# Mutating a minibinder against an AsnC family regulator

The binder covers one face of a target helix and the strands beside it, a mostly hydrophobic patch bordered by arginines and an aspartate. The target is an AsnC family transcriptional regulator from Actinomycetes, possibly a single domain of it. Every structure and binding outcome here is computed, and none comes from measurement.

Target sequence: MEEAVGSGGPVTGGAWTFLSNHAHVLLCLADDPDQTLPVIAGRVGVTSRAVQLIMVDLIAGGYVERTKVGRRNHYRVNRDGLLRHPLEAGHRVGELIAALGSGGRDPGQGAVGGGDLGELPDQA

Starting binder sequence: SALLEKYREVARTYFDLRIDDMLASLAAERPGASEAELAALITDDEARDSAAFVRDYLLRKGLPMAQEIADVVEEEFYRLFREWRRSQ

A model of the two together, with the target as the first chain:
Amino acid sequence: MEEAVGSGGPVTGGAWTFLSNHAHVLLCLADDPDQTLPVIAGRVGVTSRAVQLIMVDLIAGGYVERTKVGRRNHYRVNRDGLLRHPLEAGHRVGELIAALGSGGRDPGQGAVGGGDLGELPDQA
Amino acid sequence: SALLEKYREVARTYFDLRIDDMLASLAAERPGASEAELAALITDDEARDSAAFVRDYLLRKGLPMAQEIADVVEEEFYRLFREWRRSQ
């Protein structure tokens, strides 16, 4: 099974997006904190396994908090989390969501194609 | 250590996500199967692969204490899998 974790989307013959898949997952969760990981994977354009690893990063970094309500997972985005690239210094996740979030869950407006292919500062 | 304890919680979340995903995939292939029947299809090999996958990912991230973190996550994953298996 192929894993395209952390990069800015699927690599499709020169296609790219401006944002990493971590940002895409955050946007999905801000839109609907109760959606399942396969749904998020389909929206982002990666495998469910890749989303699981992205969630590992986001939770470990304090960007997402998981709580169980009965048998369901509920994911809360920490909008106060600082963005991680030096060029993004001083900005927070909430600003990203305000700029790009649909508020009405419009998946057709988001980034199309790839983006940063995930080698630089969005790791460690 | 607070860092290692944080990653035990991360491992628990990863475990839950992996189990949910594997059960959902199996359910799609076998409509009408009970959850217990589907759970019986999740093998020790799949659990091993899942633990190795996240371990290798964490080792490549350049984290402080990466080896200890990877070990804790893999160990907690196996502990949770064995306990989950017994409860099925």

The 88-residue binder meets this patch mainly through helices 1 and 3. Each mutant is built from and compared with the incumbent, the best design so far.

## L17K

L17K sends computed binding sharply down. Binder Leu17, on helix 1, rests against target Leu37 and Met55, whereas the lysine mutant cannot be placed reliably on the target. The likely cause is the cost of burying a charge among hydrophobic side chains. Leu17 stays.

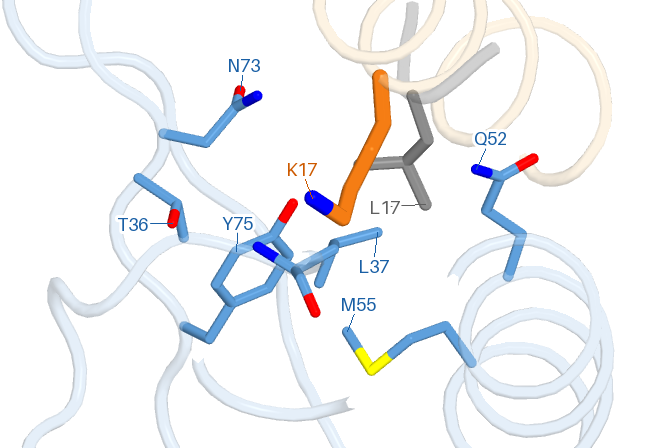
L17K overlaid on the incumbent's pose, with the old side chain gray, the new one orange and target residues, including Leu37 and Met55, blue. Throughout, dashed lines are the polar contacts of just the one model drawn; only those that persist from model to model count as bonds in the text.

## G62W

With G62W, predicted affinity decreases steeply. Binder Gly62 lies in a loop without lasting target contact, and the mutant has no dependable bound arrangement, so contacts offer no explanation. Glycine may allow a backbone turn that tryptophan cannot adopt.

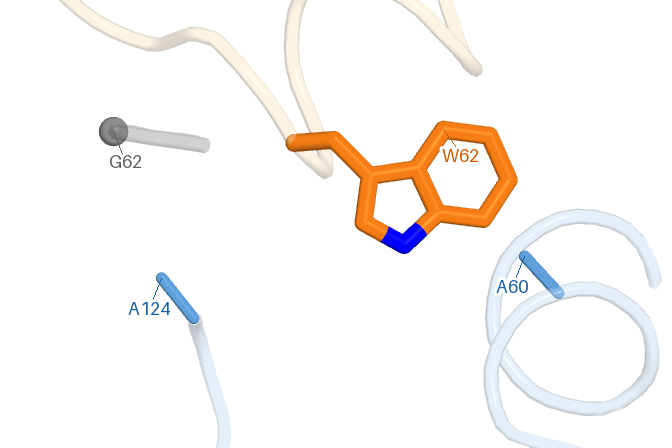
G62W overlaid on the incumbent's pose, with target Ala60 and Ala124.

## Y57L

Computed binding goes far down with Y57L. On helix 3, binder Tyr57 lies against target Leu53 and Asp57 and hydrogen-bonds to the aspartate. Leucine keeps only the Leu53 contact. Binder Asp49 also loses its salt bridge to target Arg49, and binder Val54 leaves Leu53, suggesting that the polar ring helps seat the whole helix.

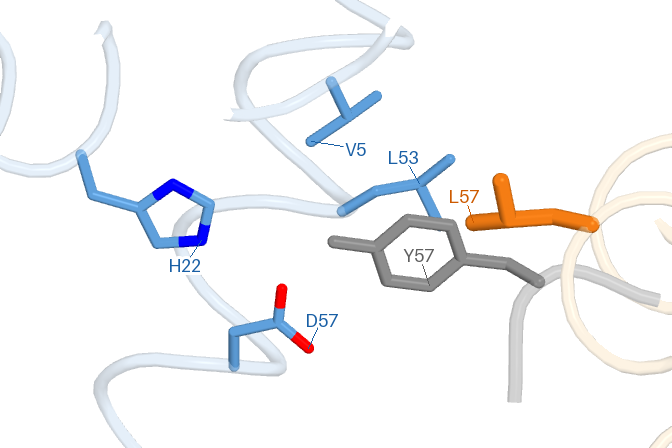
Y57L beside target Leu53 and Asp57.

## T13Q

T13Q increases predicted affinity by a large margin and becomes the incumbent. Binder Thr13, on helix 1, touches only target Ile59. Glutamine preserves that contact while also leaning on target Arg66 and hydrogen-bonding to it. Its amide oxygen is a natural acceptor for arginine, and this added link to the target's strand probably accounts for the gain.

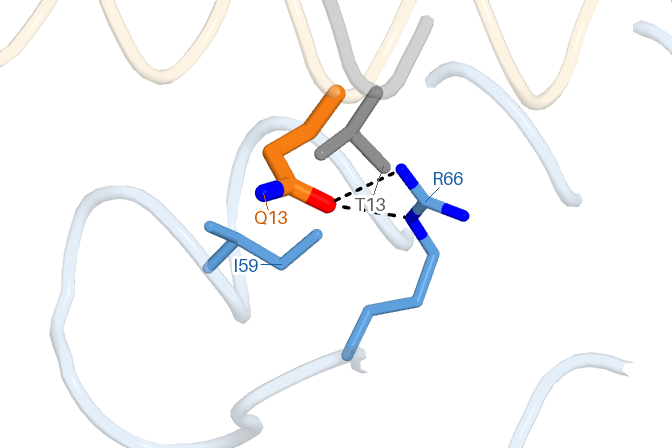
T13Q with target Ile59 and Arg66.

## L17F

Computed binding goes up with L17F, which is carried forward. In the incumbent, binder Leu17 contacts target Leu37, Met55 and Arg66. Phenylalanine keeps these and adds Gln52, Ile59 and Tyr75, apparently filling the space between the target's helix and strands more completely. Elsewhere, binder Arg18 gains a hydrogen bond to Gln52, binder Tyr14 loses touch with that residue, and binder Lys6 settles against target Ala60.

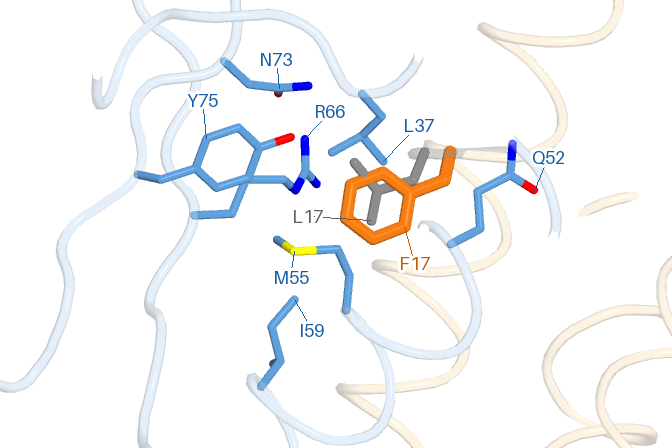
L17F among target Leu37, Gln52, Met55, Ile59, Arg66 and Tyr75.

## F53R

F53R leaves predicted affinity about level and is not kept. Binder Phe53, on helix 3, covers target Arg49 and Leu53. Arginine still lies along Arg49, but gives up Leu53 and brings two positive charges together. Binder Tyr14 now reaches Leu53, which may offset these costs.

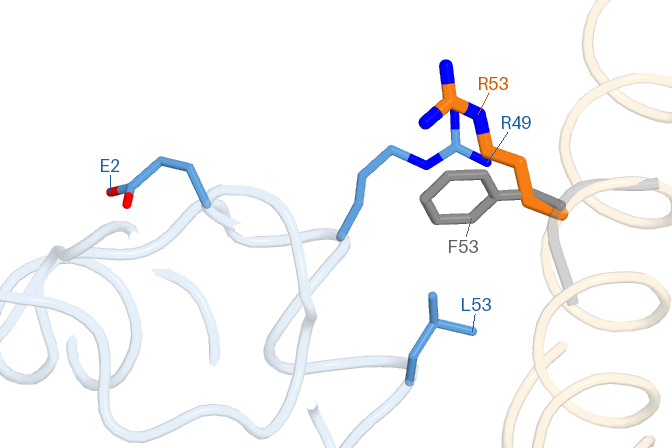
F53R near target Glu2, Arg49 and Leu53.

## Y7L, E35A and L58V

Together, Y7L, E35A and L58V decrease predicted affinity greatly. Binder Tyr7 touches target Ala60, binder Glu35 on helix 2 pairs with target Arg71, and binder Leu58 grazes target Val56. None of the replacements holds a stable contact. Binder Lys6 and Val10 also let go of Ala60, so the start of helix 1 seems to loosen, though no single mutation can be blamed.

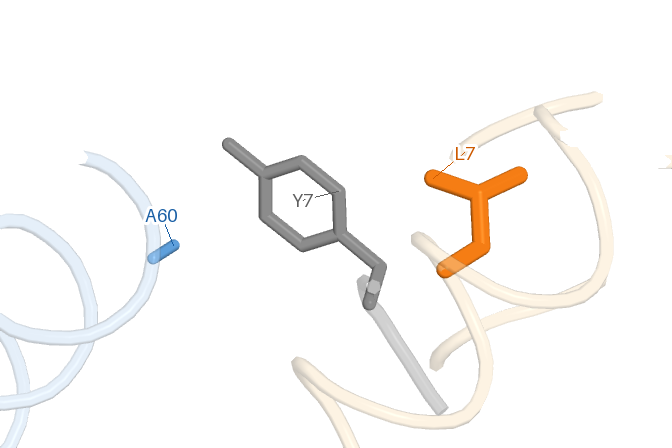
Y7L next to target Ala60.

## F17S

Under F17S, computed binding goes down. Serine only brushes target Leu37 and Gln52, giving up the ring's contacts with Met55, Ile59, Arg66 and Tyr75. Binder Gln13 loses its hydrogen bond to Arg66 as well. A small polar side chain presumably leaves this pocket underfilled, and Phe17 stays.

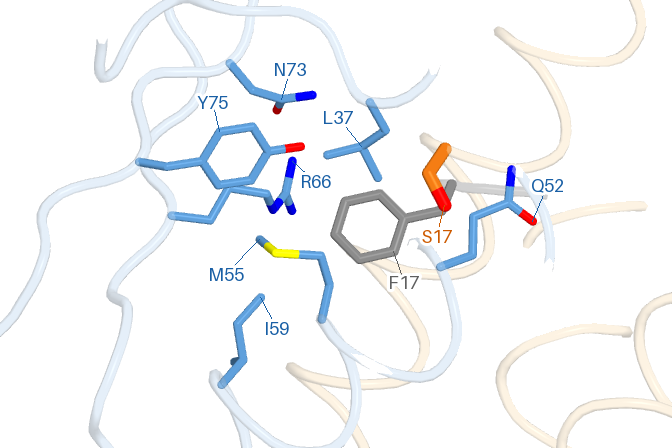
F17S with target Leu37, Gln52, Met55, Ile59, Arg66 and Tyr75.

## K61W

Predicted affinity decreases with K61W. Binder Lys61, on helix 3, lies against target Asp57 and forms a salt bridge with it. Tryptophan stays in contact and makes a hydrogen bond instead. The bulky ring may suit this polar edge poorly, but the effects of added size and lost charge cannot be separated here.

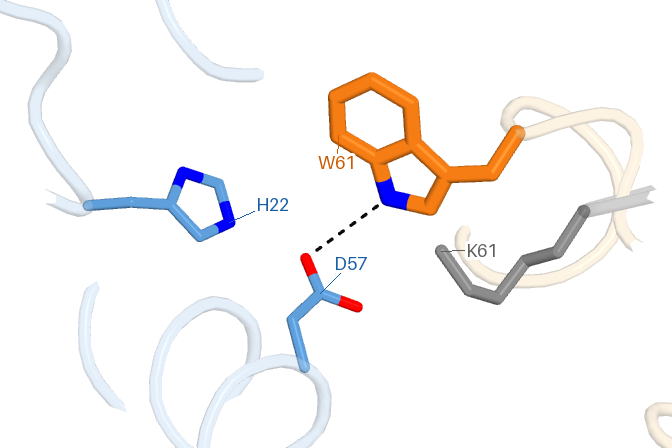
K61W beside target His22 and Asp57.

## Q13D, F17L and R18F

The combination of Q13D, F17L and R18F takes computed binding far down. Binder Asp13 turns the hydrogen bond with target Arg66 into a salt bridge, but Leu17 retains only target Leu37, Met55 and Tyr75. Binder Phe18 removes a like-charge approach to target Arg49 at the price of the hydrogen bond to target Gln52.

Binder Asp21 gains a hydrogen bond to target Ser48, while binder Asp49 loses its salt bridge. Undoing L17F probably contributes, although the shares of the three mutations are unresolved.

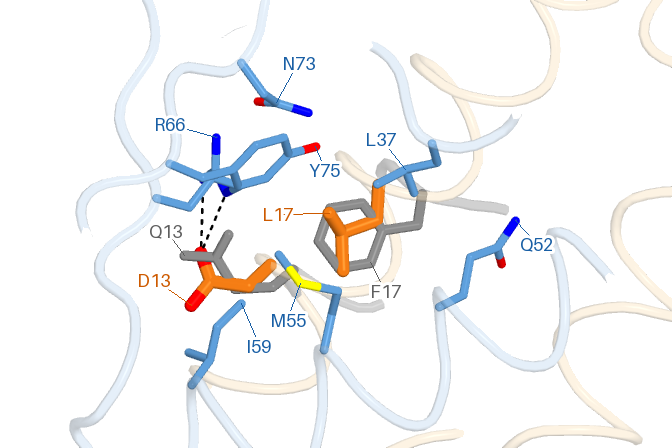
F17L and Q13D with target Leu37, Met55, Ile59, Arg66 and Tyr75.

## V10P, R18F and S25E

A large decrease in predicted affinity follows V10P, R18F and S25E. Binder Val10 sits on target Val56 and Ala60, while proline merely skims Val56. Binder Phe18 again lacks the hydrogen bond to target Gln52, and position 25 has no persistent contact in either form. The binder shifts, and its Lys6 and Tyr7 leave Ala60. Proline may distort helix 1, but its effect is not isolated.

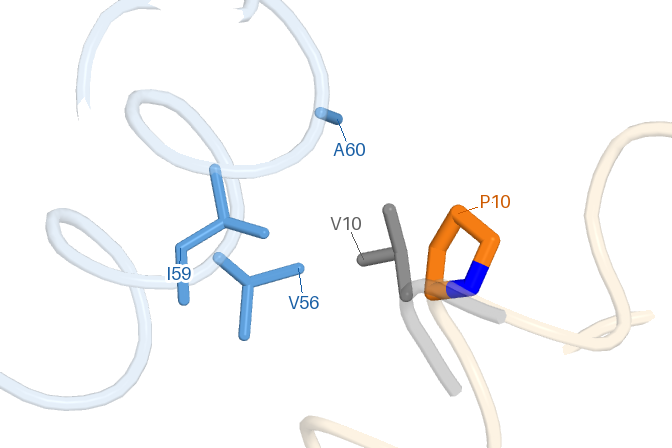
V10P facing target Val56, Ile59 and Ala60.

## Y57E, R60K and K61R

Computed binding goes down heavily with Y57E, R60K and K61R. Binder Glu57 keeps tyrosine's contacts with target Val5 and Leu53 but loses target Asp57, which its charge may repel. Binder Lys60 just reaches target Ala4, where Arg60 has no regular partner, and Arg61 preserves the salt bridge to Asp57. The binder shifts, with its Lys6 and Tyr7 leaving target Ala60. Glu57 is a plausible cause, though it is not tested alone.

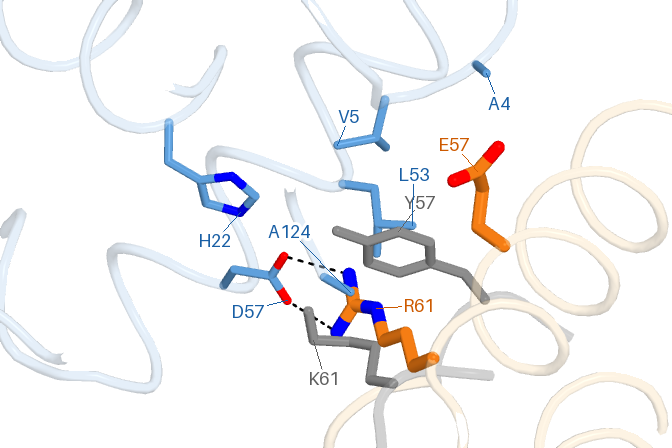
Y57E and K61R near target Val5, Leu53 and Asp57.

## Q13D, Y57H and K61N

Predicted affinity increases with Q13D, Y57H and K61N, and all three enter the incumbent. Binder Asp13 keeps glutamine's packing against target Ile59 and Arg66 and forms a salt bridge with the arginine. Binder His57 gives up target Val5 but, like tyrosine, touches target Leu53 and hydrogen-bonds to target Asp57.

Binder Asn61 replaces lysine's salt bridge to Asp57 with a hydrogen bond, and binder Lys6 loses its bond to the backbone of target Ala60. The gain belongs to the three mutations as a set.

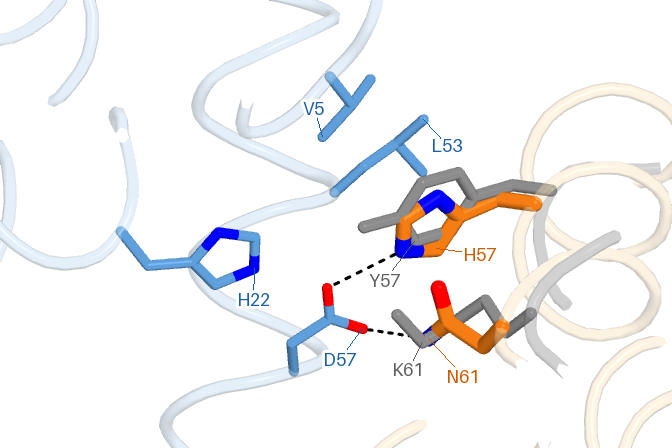
Y57H and K61N with target Val5, His22, Leu53 and Asp57.

## R12H

Computed binding is essentially unchanged by R12H. Binder Arg12, on helix 1, makes only glancing contact with target Arg66, and histidine has no consistent partner. The position appears peripheral to the interface, and the incumbent stands.

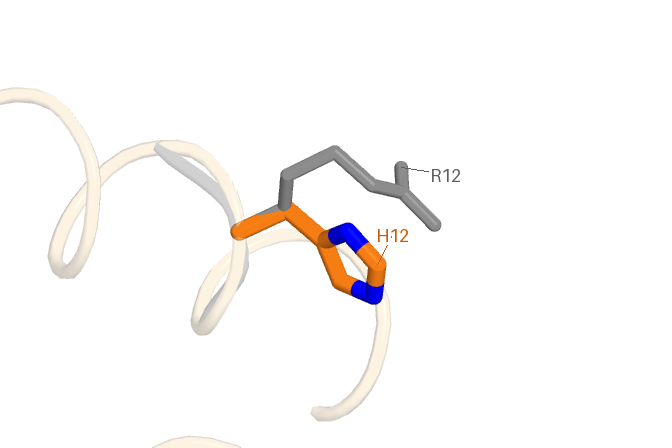
R12H, with no target residue close enough to be drawn.

## L58W

L58W brings computed binding down. Binder Leu58, on helix 3, hardly reaches target Val56, whereas tryptophan presses against it and hydrogen-bonds to target Asp57. Other contacts appear too, including binder Lys6's bond to target Ala60. However, binder Val10 loses target Ile59, binder Asp13 loses its packing against target Arg66, and binder Glu35 parts from target Arg71. Accommodating the ring may cost more than its contacts repay.

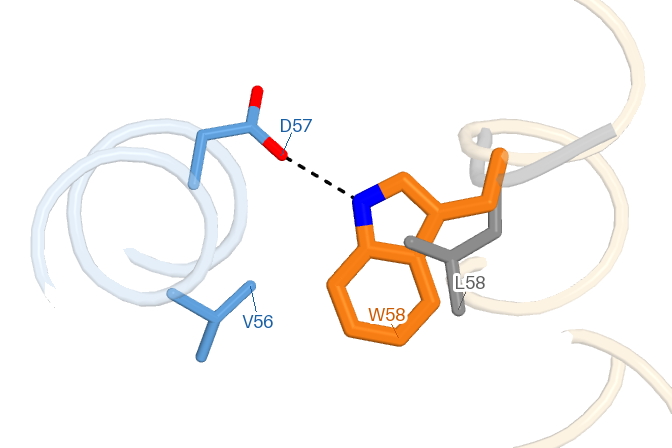
L58W beside target Val56 and Asp57.

## N61L

With N61L, predicted affinity holds roughly steady. Binder Asn61 hydrogen-bonds to target Asp57, while leucine scarcely meets it. That bond therefore seems dispensable, perhaps because binder His57 also engages the aspartate. The incumbent keeps Asn61.

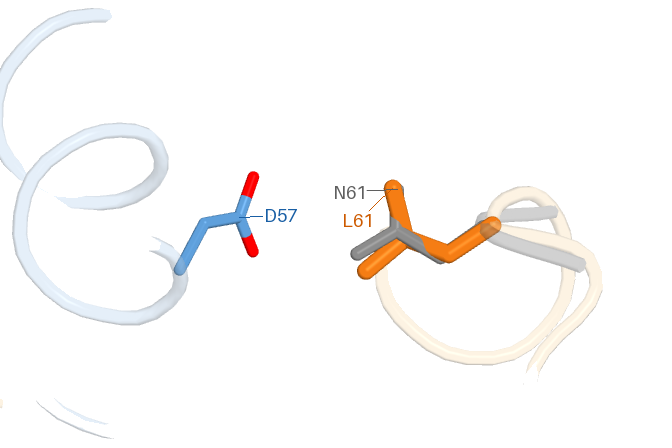
N61L next to target Asp57.

## D13S

D13S makes little difference to computed binding and is not adopted. Serine loses aspartate's contact with target Ile59 and its salt bridge to target Arg66, yet still touches the arginine and hydrogen-bonds to it. Taken with T13Q, this suggests that a polar bond to Arg66 matters more than charge or length at binder position 13.

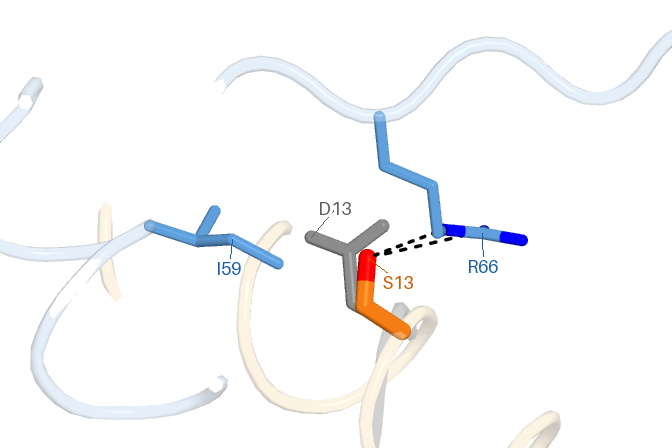
D13S with target Ile59 and Arg66.

## V10T

Predicted affinity stays about the same with V10T, so binder Val10 remains. Threonine has a similar branched shape and covers the same target residues, Val56, Ile59 and Ala60, which probably explains the tolerance. Binder Tyr14 picks up target Leu53, while binder Glu35 loses its salt bridge to target Arg71.

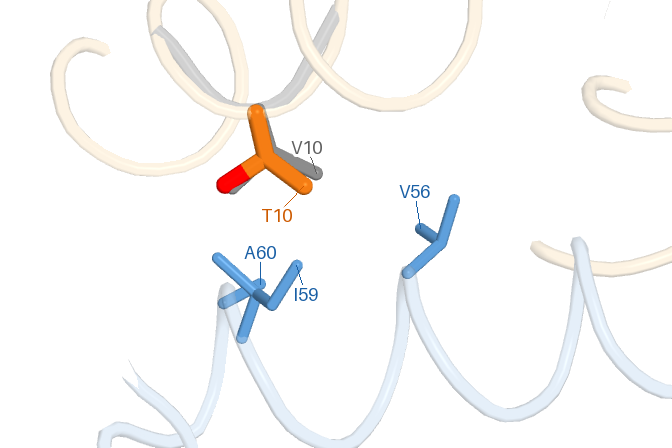
V10T facing target Val56, Ile59 and Ala60.

## The best design and what the target wants

The best design in the series differs from the start by T13D, L17F, Y57H and K61N. Its predicted affinity is far higher, and its interface is modelled with confidence.

Final binder sequence: SALLEKYREVARDYFDFRIDDMLASLAAERPGASEAELAALITDDEARDSAAFVRDHLLRNGLPMAQEIADVVEEEFYRLFREWRRSQ

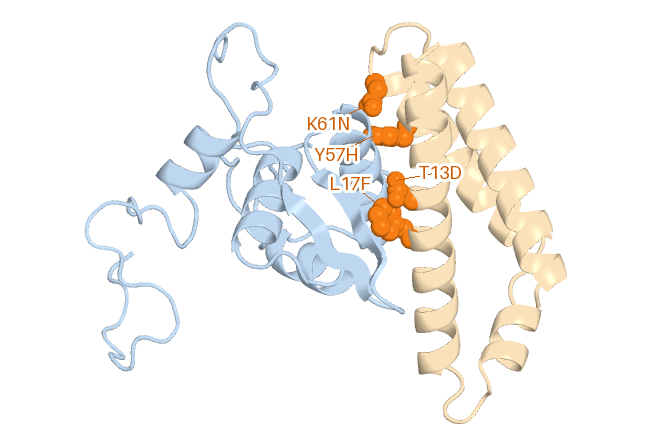
The whole final complex, with the target pale blue, the binder pale orange and the side chains changed by T13D, L17F, Y57H and K61N as orange spheres.

On binder helix 1, the predictions favor a large hydrophobic side chain at position 17, with phenylalanine the best of those tried between target Leu37, Met55, Ile59 and Tyr75. Position 13 calls for a polar partner for target Arg66, whether glutamine, aspartate or serine. A compact branched residue at position 10 fits over target Val56, Ile59 and Ala60, with binder Lys6 and Tyr7 also covering Ala60.

On helix 3, the predictions favor a polar ring at position 57, tyrosine or histidine, that touches target Leu53 while hydrogen-bonding to target Asp57. Binder positions 53 and 61 allow more variety. Around the rim, binder Asp16, Glu35 and Asp49 pair with target Arg66, Arg71 and Arg49 respectively, though none of these acids is tested alone.

The binder substitutions to avoid, by these predictions, are lysine or serine at 17, leucine at 57, and tryptophan at 58, 61 or 62. Proline at 10, phenylalanine at 18 and glutamate at 57 are also suspect, although the evidence against them comes only from combined mutations.